Fitting a minibinder to the strand edge of a DRBM domain

An arginine sat on an exposed beta strand of the target, offering a binder a positive charge, a long side chain to lean against and a backbone to pair with. The target was a DRBM domain-containing protein from leotiomyceta, and its partner was an 83-residue minibinder. All structures and binding changes described here were computed, and none was checked by measurement.

Target sequence: MAYKSSSSSSSKQAAPATPWQDRLKQTCRELQVQEPTFQLVSDRRGGRTAWSSKVTVYGTELSARFWYDGKNTNNAKEDAAEVALTWLNSGASSPSTSRGGW

Starting binder: GLKITPTFDDDGDLRITLEFGEDEDVTEEEVSEAFAEAEEELIENGDFSPSQAERIKEEIEFQAEEFIESDWFKELRRRRRRQ

Predicted structure:
């Protein structure tokens, strides 16, 4: 019988959750390849800046699908990680013949 | 590394793109220096009028401030402190 304030478990300035990045890193470790390398990109024109990300995995550069505000650049990183993980888990062996020789 | 690419479109509007690799250990001071060096190189190598050069300088400086304030850079610094 103990009450406890649940706010103390998450009230700190904790790092944002990064499930796609975590999964991508784990997959790269299991495949025994280099950890993913992320690259932040921006596009500024007309006084506004949009942000996105690229990630390099297994020698392949993959781009996030969307552009984000400067307040959401961590989301750009997660987007790129999701693209890369999806590519590793299924896209590399898809019916498409782009990788057919492997 | 940091790569900054200014371009002018057909309407004469300035577009600046930036690419920054997360693997570099960078401090706020190193970021500021990288932007300043890129700015000097662009102005020295570019065929820009004085007013165009001033606009490029202002936009690069503004983007450097935005990068330092970004969640990406703040997270990068946090991870670096944790090792």
């Amino acid at each position: 019988m103990a009450y406890k304030s649940s706010s103390s478990s998450s009230s700190k300035q904790a790092a944002p959750a990064t499930p796609w990045q975590d999964r991508l890193k784990q997959t790269c470790r299991e495949l025994q390849v280099q950890e993913p390398t992320f690259q932040l990109v921006s596009d500024r024109r007309g006084g506004r800046t949009a942000w996105s990300s690229k990630v390099t995995v297994y020698g392949t550069e993959l781009s996030a699908r969307f552009w984000y505000d400067g307040k959401n650049t961590n989301n750009a990183k997660e987007d790129a990680a999701e693209v890369a993980l999806t590519w590793l888990n299924s896209g590399a062996s898809s019916p498409s013949t782009s990788r057919g020789g492997w | 590394g940091l790569k900054i690419t200014p371009t002018f479109d057909d309407d004469g509007d300035l577009r600046i793109t930036l690419e920054f690799g997360e693997d570099e250990d960078v401090t706020e001071e190193e970021v500021s220096e990288a932007f300043a060096e890129a700015e000097e190189e662009l102005i020295e190598n570019g065929d820009f009028s004085p007013s165009q050069a001033e606009r490029i300088k202002e936009e690069i400086e503004f983007q450097a401030e935005e990068f330092i304030e970004s969640d990406w850079f703040k997270e990068l610094r946090r991870r670096r402190r944790r090792q």

That arginine was the target's R44. In the starting model, the binder's second strand ran alongside it, with binder I16, L18 and F20 making backbone hydrogen bonds to target R44, S42 and L40, respectively. The binder's second helix gathered E59, F62, Q63 and E66 around R44, while its third helix laid W72 between the target's sheet and helix. Each trial edited the baseline, meaning the best design up to that point.

Trial 1, L18N/Q63Y/W72Y, was predicted to impair binding. In the baseline, L18 on the binder's second strand and Q63 on its second helix both hydrogen bonded to target S42, while W72 lay against target F38, Q39, L40, S53, T73 and K77. The edited binder could not be placed reliably, so its contacts were unknown and no single edit could be blamed.

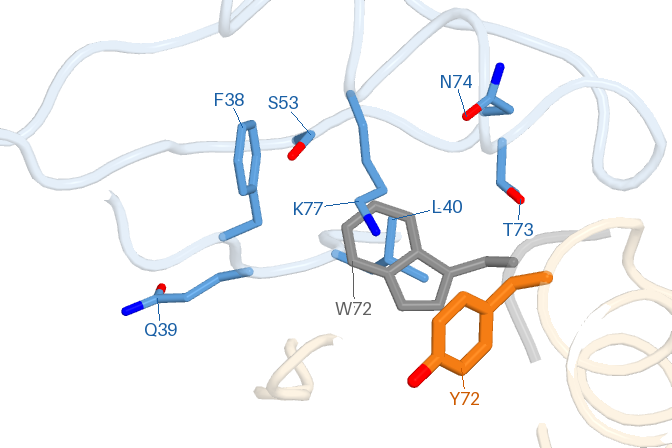
W72Y beside target F38, L40, T73 and K77, with the old side chain gray, the new one orange and the target's residues blue. Throughout, dashed lines are the polar contacts of just the one model drawn; the text counts only contacts that most of the models share.

Trial 2 made the single edit E66N, and predicted affinity was lower. From the binder's second helix, the glutamate had formed a salt bridge with target R44 and a hydrogen bond with T49. The asparagine model was too uncertain to read. Asparagine is shorter and less comfortable in a helix, and either property might have mattered.

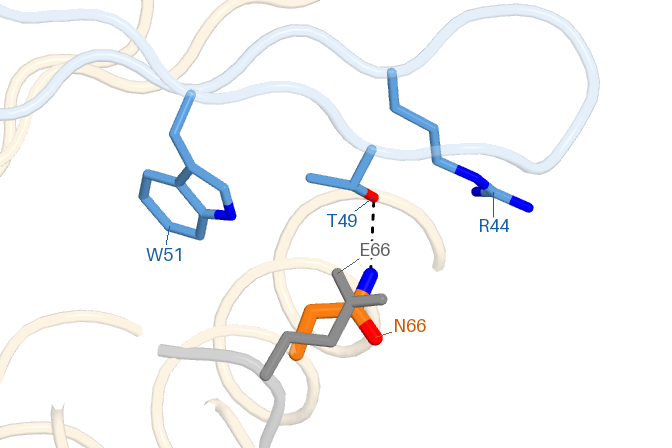
E66N with target R44, T49 and W51.

In trial 3, L14I/F20H/E66P was predicted to destabilize the complex severely. On the binder's second strand, L14 had only grazed target R44, R45 and G46, while F20 had paired with the backbone of L40. Again no dependable pose emerged. Proline at binder position 66 was a natural suspect, since it interrupts a helix's backbone hydrogen bonds, but the three edits could not be separated.

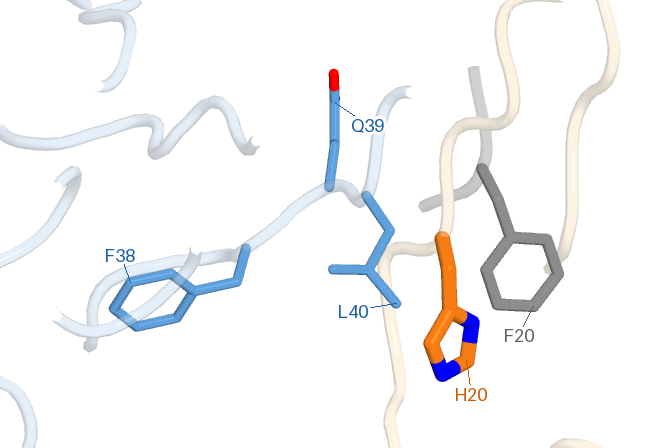
F20H with target F38, Q39 and L40.

Trial 4, D13G, was predicted to boost binding greatly. The aspartate, on the binder's second strand, had made no lasting contact with the target, and the glycine merely brushed target R44. The larger change was that the strand slid by two residues. Binder L14 now paired with target R44, I16 with S42 and L18 with L40, replacing the earlier pairings, and binder R15 gained a contact with target W67.

Glycine's own contact was too faint to explain the gain. Its flexible backbone, or the removal of the aspartate, may have let the strand settle into this new register. D13G was carried into the baseline.

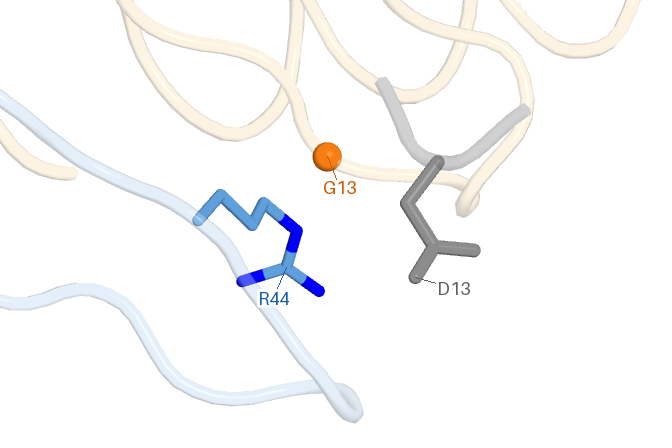
D13G near target R44, with the old binder laid onto the new pose.

Trial 5 tried E66T, which was predicted to be very harmful. The binder's glutamate still had its salt bridge to target R44 and both touched and hydrogen bonded to T49. With threonine there was no trustworthy model of the complex. Threonine is short and branches at its beta carbon, next to the backbone, so it plausibly suited the helix poorly and could not reach as far.

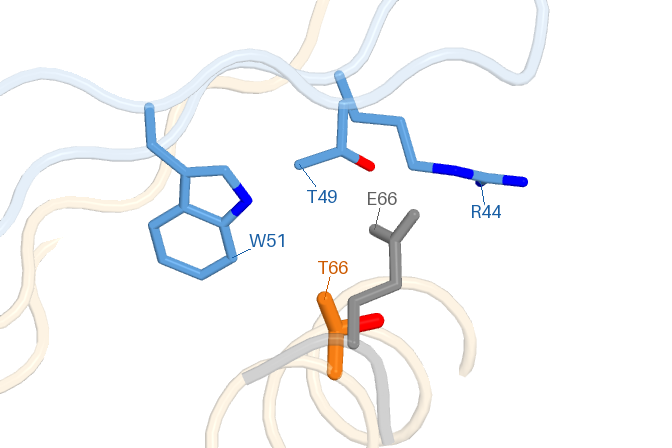
E66T with target R44, T49 and W51.

With R15L in trial 6, predicted affinity fell steeply. The arginine on the binder's second strand had stretched across target V41, D43 and W67 and formed a salt bridge with D43. Leucine kept only a nonpolar contact with D43. The neighboring backbone bond from binder L14 to target R44 also disappeared, as did a salt bridge from binder E24 to target K77. Arginine probably suited this spot because it supplied both the length to reach an aromatic ring and a charge to complement the aspartate.

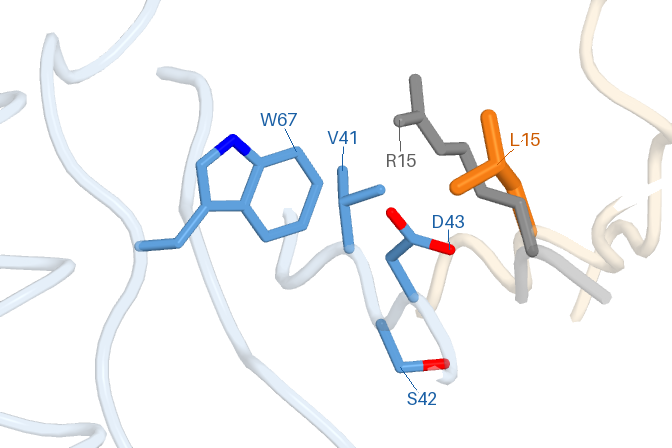
R15L with target V41, D43 and W67.

Trial 7, Q63E, was predicted to leave binding about the same. On the binder's second helix, glutamine had hydrogen bonded to target S42 and rested against R44. Glutamate did both and added a hydrogen bond to T49, although binder I16 lost one to S42. An extra polar contact and a negative charge near the arginine apparently brought no net benefit, and the baseline kept its glutamine.

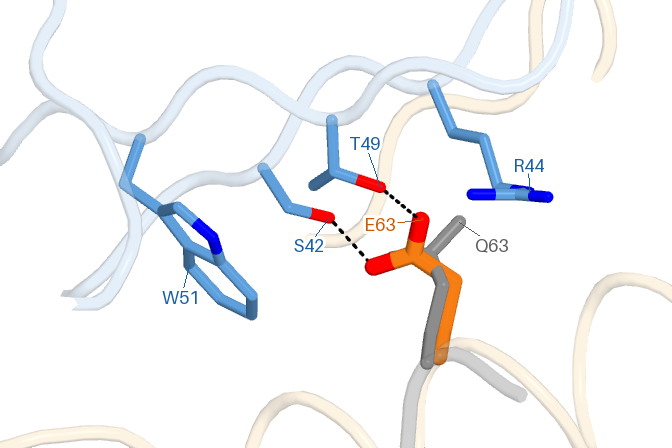
Q63E with target S42, R44 and T49.

The edit in trial 8, I16V, was predicted to be harmless, though no improvement. Valine preserved the backbone pairing between the binder's second strand and target S42, while a further hydrogen bond to that serine dropped out. Both side chains are beta-branched and at home in strands, which likely made them interchangeable here. The baseline was unchanged.

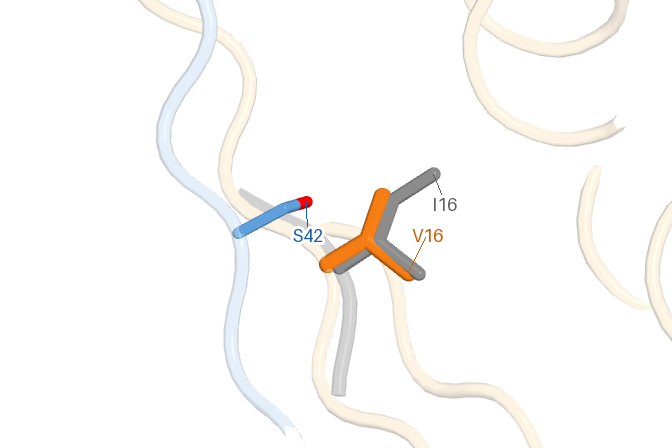
I16V beside target S42.

Trial 9 introduced D71L and was predicted to diminish binding. The aspartate on the binder's third helix had nestled where a target loop runs into a helix, hydrogen bonding to the backbone of target T73 and N74 and to the side chain of T73. Leucine only skimmed target K71, T73 and N74. The first turn of a helix has unpaired backbone NH groups that a small carboxylate can cap, and leucine's inability to do so probably explained the loss.

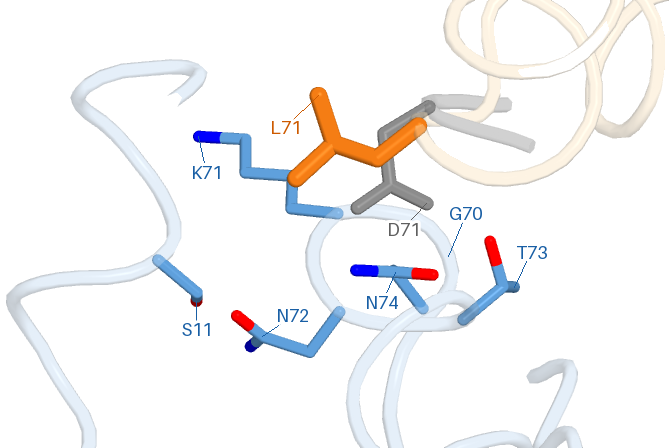
D71L with target K71, N72, T73 and N74.

Trial 10 combined L18T/D71G/W72Y, and the complex was predicted to be far less stable. Binder L18 had paired with and leaned on target L40, whereas threonine hydrogen bonded to S42, and the strand returned to its starting register. Glycine at binder position 71 gave up the aspartate's hydrogen bonds. Tyrosine at 72 kept target L40 and K77 but no longer reached F38 or S53. With all three places disturbed, the damage could not be apportioned.

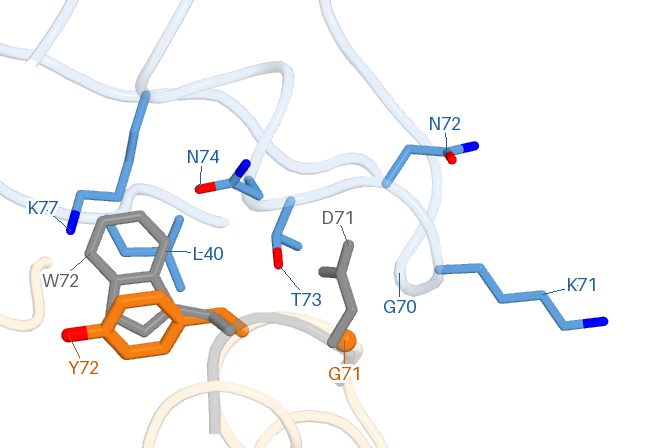
W72Y and D71G with target L40, T73, N74 and K77.

In trial 11, L14I/E19H/F62Y was predicted to improve binding. On the binder's second strand, isoleucine retained leucine's backbone bond to target R44, and histidine touched Q39 more lightly than glutamate had. On the second helix, tyrosine lay against R44 as phenylalanine had. Nearby, binder E66 gained hydrogen bonds to target W51 and the backbone of G70, while binder I16 lost one to S42.

The edited residues' own contacts did not explain the gain. A small adjustment of the helix may have helped, but no individual edit could take the credit. All three joined the baseline.

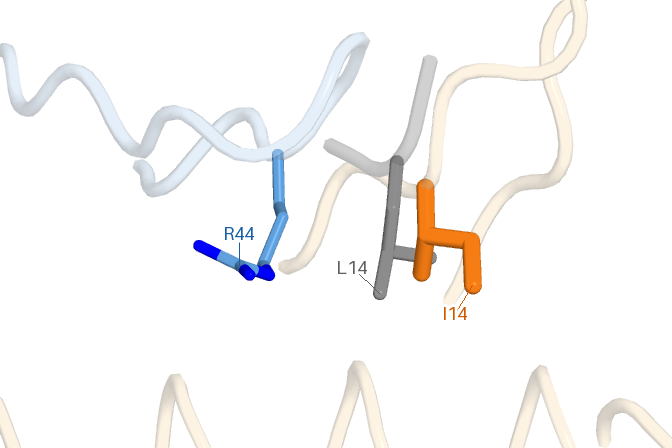
L14I beside target R44, with the old binder laid onto the new pose.

Trial 12 tested W72Y alone, and it was predicted to destabilize the complex. Tryptophan on the binder's third helix had spanned target F38, L40, S53, T73 and K77. Tyrosine kept the contacts with L40 and K77 and the backbone hydrogen bond to T73, but no longer lay against the others. Binder D71 also lost its close fit to target N74. A single ring was probably too small for a surface that the fused rings of tryptophan had covered.

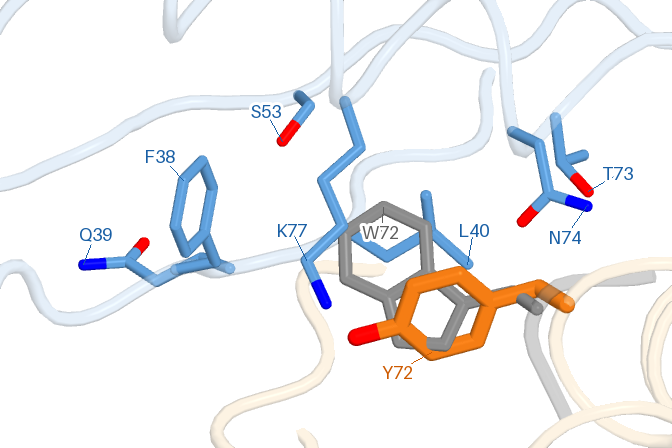
W72Y with target F38, L40, S53, T73 and K77.

For S70T in trial 13, predicted affinity was essentially unchanged. The serine, in the binder loop before the third helix, had touched target T73. With its extra methyl group, threonine also reached target W51 and G70. Elsewhere contacts were traded: binder E66, for example, regained a salt bridge to target R44 but lost its hydrogen bond to W51. Gains and losses seemed to cancel, and serine stayed.

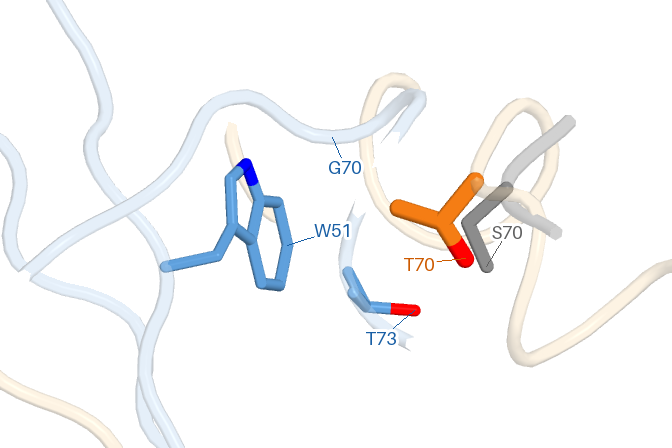
S70T with target W51, G70 and T73.

Trial 14, F67I, was predicted to impair binding badly. Phenylalanine had extended from the binder's second helix to both target L40 and W51, whereas isoleucine reached only W51. The adjacent binder E66 also came away from target G70, and a new contact between binder F20 and target F38 did not compensate. Greasiness alone was apparently not enough, and the patch seemed to need the breadth of an aromatic ring.

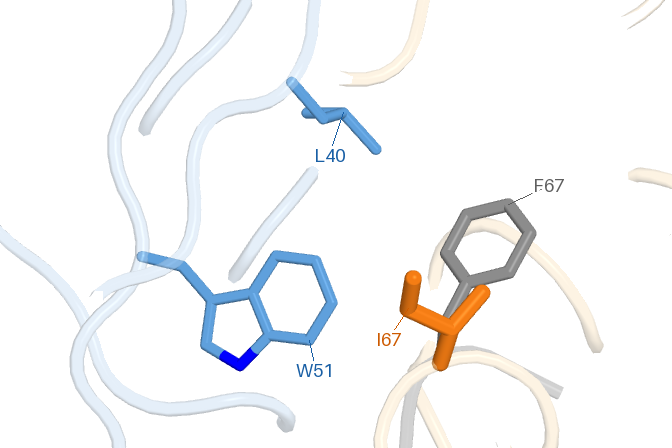
F67I with target L40 and W51.

Next, in trial 15, E66I was predicted to diminish binding sharply. The binder's glutamate had been lying against target T49, W51 and G70 and hydrogen bonding with each. Isoleucine retained only a contact with W51, and binder F20 and S70 lost their hold on target L40 and T73, respectively. Like threonine, isoleucine is beta-branched, which suggested that bulk close to the helix backbone fitted poorly here.

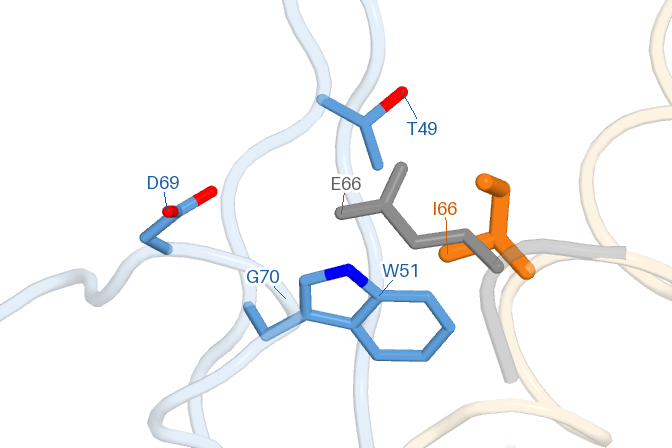
E66I with target T49, W51 and G70.

Trial 16 brought Q63M, which was predicted to be helpful. The glutamine on the binder's second helix had hydrogen bonded to target S42 and touched R44. Methionine gave up that bond and lay against both residues. Given that glutamate's added hydrogen bond had achieved nothing, this position probably benefited more from a flexible, nonpolar side chain fitting snugly beside the serine and the arginine's stem. Q63M entered the baseline.

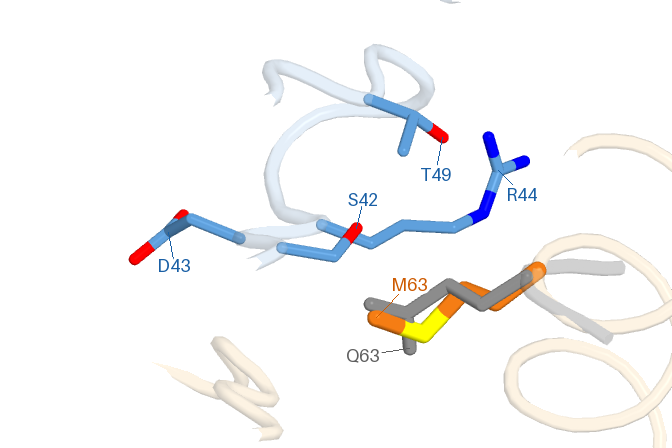
Q63M with target S42, R44 and T49.

In trial 17, E66L was predicted to have little effect on binding. Leucine lost the glutamate's hydrogen bonds to target W51 and G70 but stayed in contact with T49 and W51, and binder W72 picked up target Q39. The negative charge was therefore dispensable, at least in this baseline. Leucine and glutamate both favor helices and lack a beta branch, which may explain why they fared better than asparagine, threonine or isoleucine. Glutamate was retained.

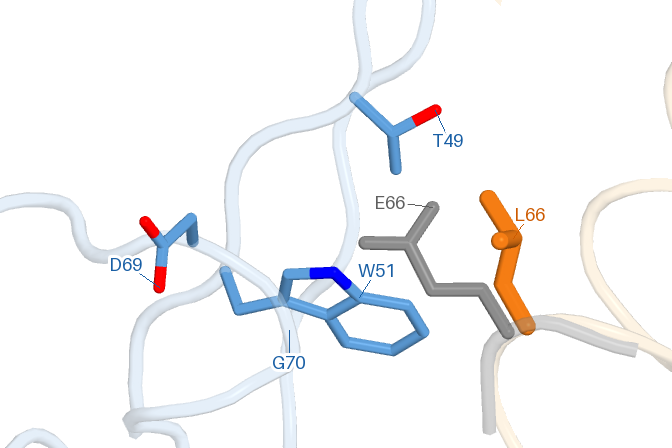
E66L with target T49, W51 and G70.

Trial 18 made L18T on its own, and predicted affinity was much lower. Leucine had paired with the backbone of target L40 and rested on its side chain. Threonine instead hydrogen bonded to S42, and the binder's strand slipped back to its starting register, as in trial 10. Binder I14 lost its pairing with target R44, and binder D9 and D11 lost their salt bridges to R45. The leucine-to-leucine contact likely helped hold the register, whereas a small hydroxyl side chain had a partner in the serine.

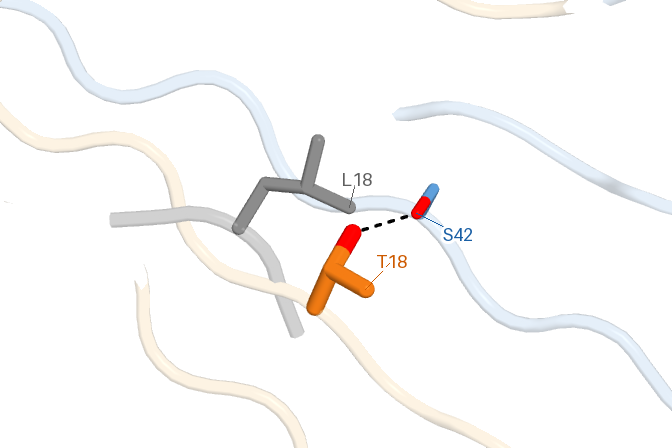
L18T beside target S42, with the old binder laid onto the new pose.

The best design was the one from trial 16, carrying D13G/L14I/E19H/F62Y/Q63M. It was predicted to bind far better than the starting binder, and its interface was modelled with confidence.

Final binder: GLKITPTFDDDGGIRITLHFGEDEDVTEEEVSEAFAEAEEELIENGDFSPSQAERIKEEIEYMAEEFIESDWFKELRRRRRRQ

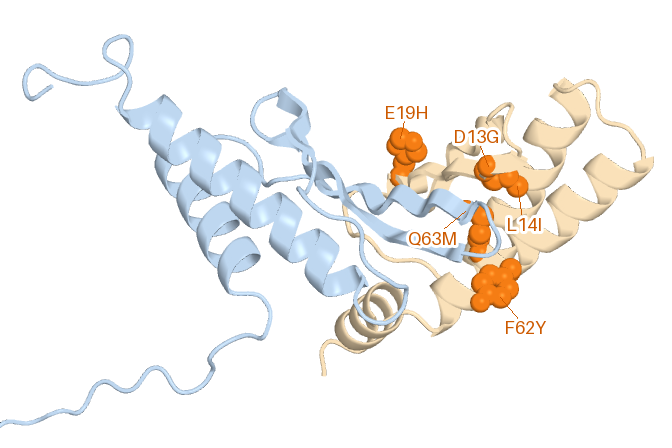
The whole final complex, with the target pale blue, the binder pale orange and side chains that differ from the start as orange spheres.

For this target, the predictions favored a binder strand in a particular register, with positions 14, 16 and 18 paired to target R44, S42 and L40. That arrangement appeared with glycine at binder position 13 and was lost with threonine in place of leucine at 18. Arginine was favored at 15, meeting target D43 and W67, while isoleucine or valine served at 16. In the final model, binder D9 and D11 also answered the charge of target R45.

From the binder's helices, the predictions favored methionine at 63 beside target S42 and R44, with E59 and Y62 also flanking the arginine. They preferred glutamate or leucine at 66 over target T49 and W51, phenylalanine at 67 across L40 and W51, aspartate at 71 to cap the target's helix, and tryptophan at 72 between its sheet and helix. They argued against shrinking those last two aromatic residues, making 15 or 71 nonpolar, or putting a short or beta-branched side chain at 66.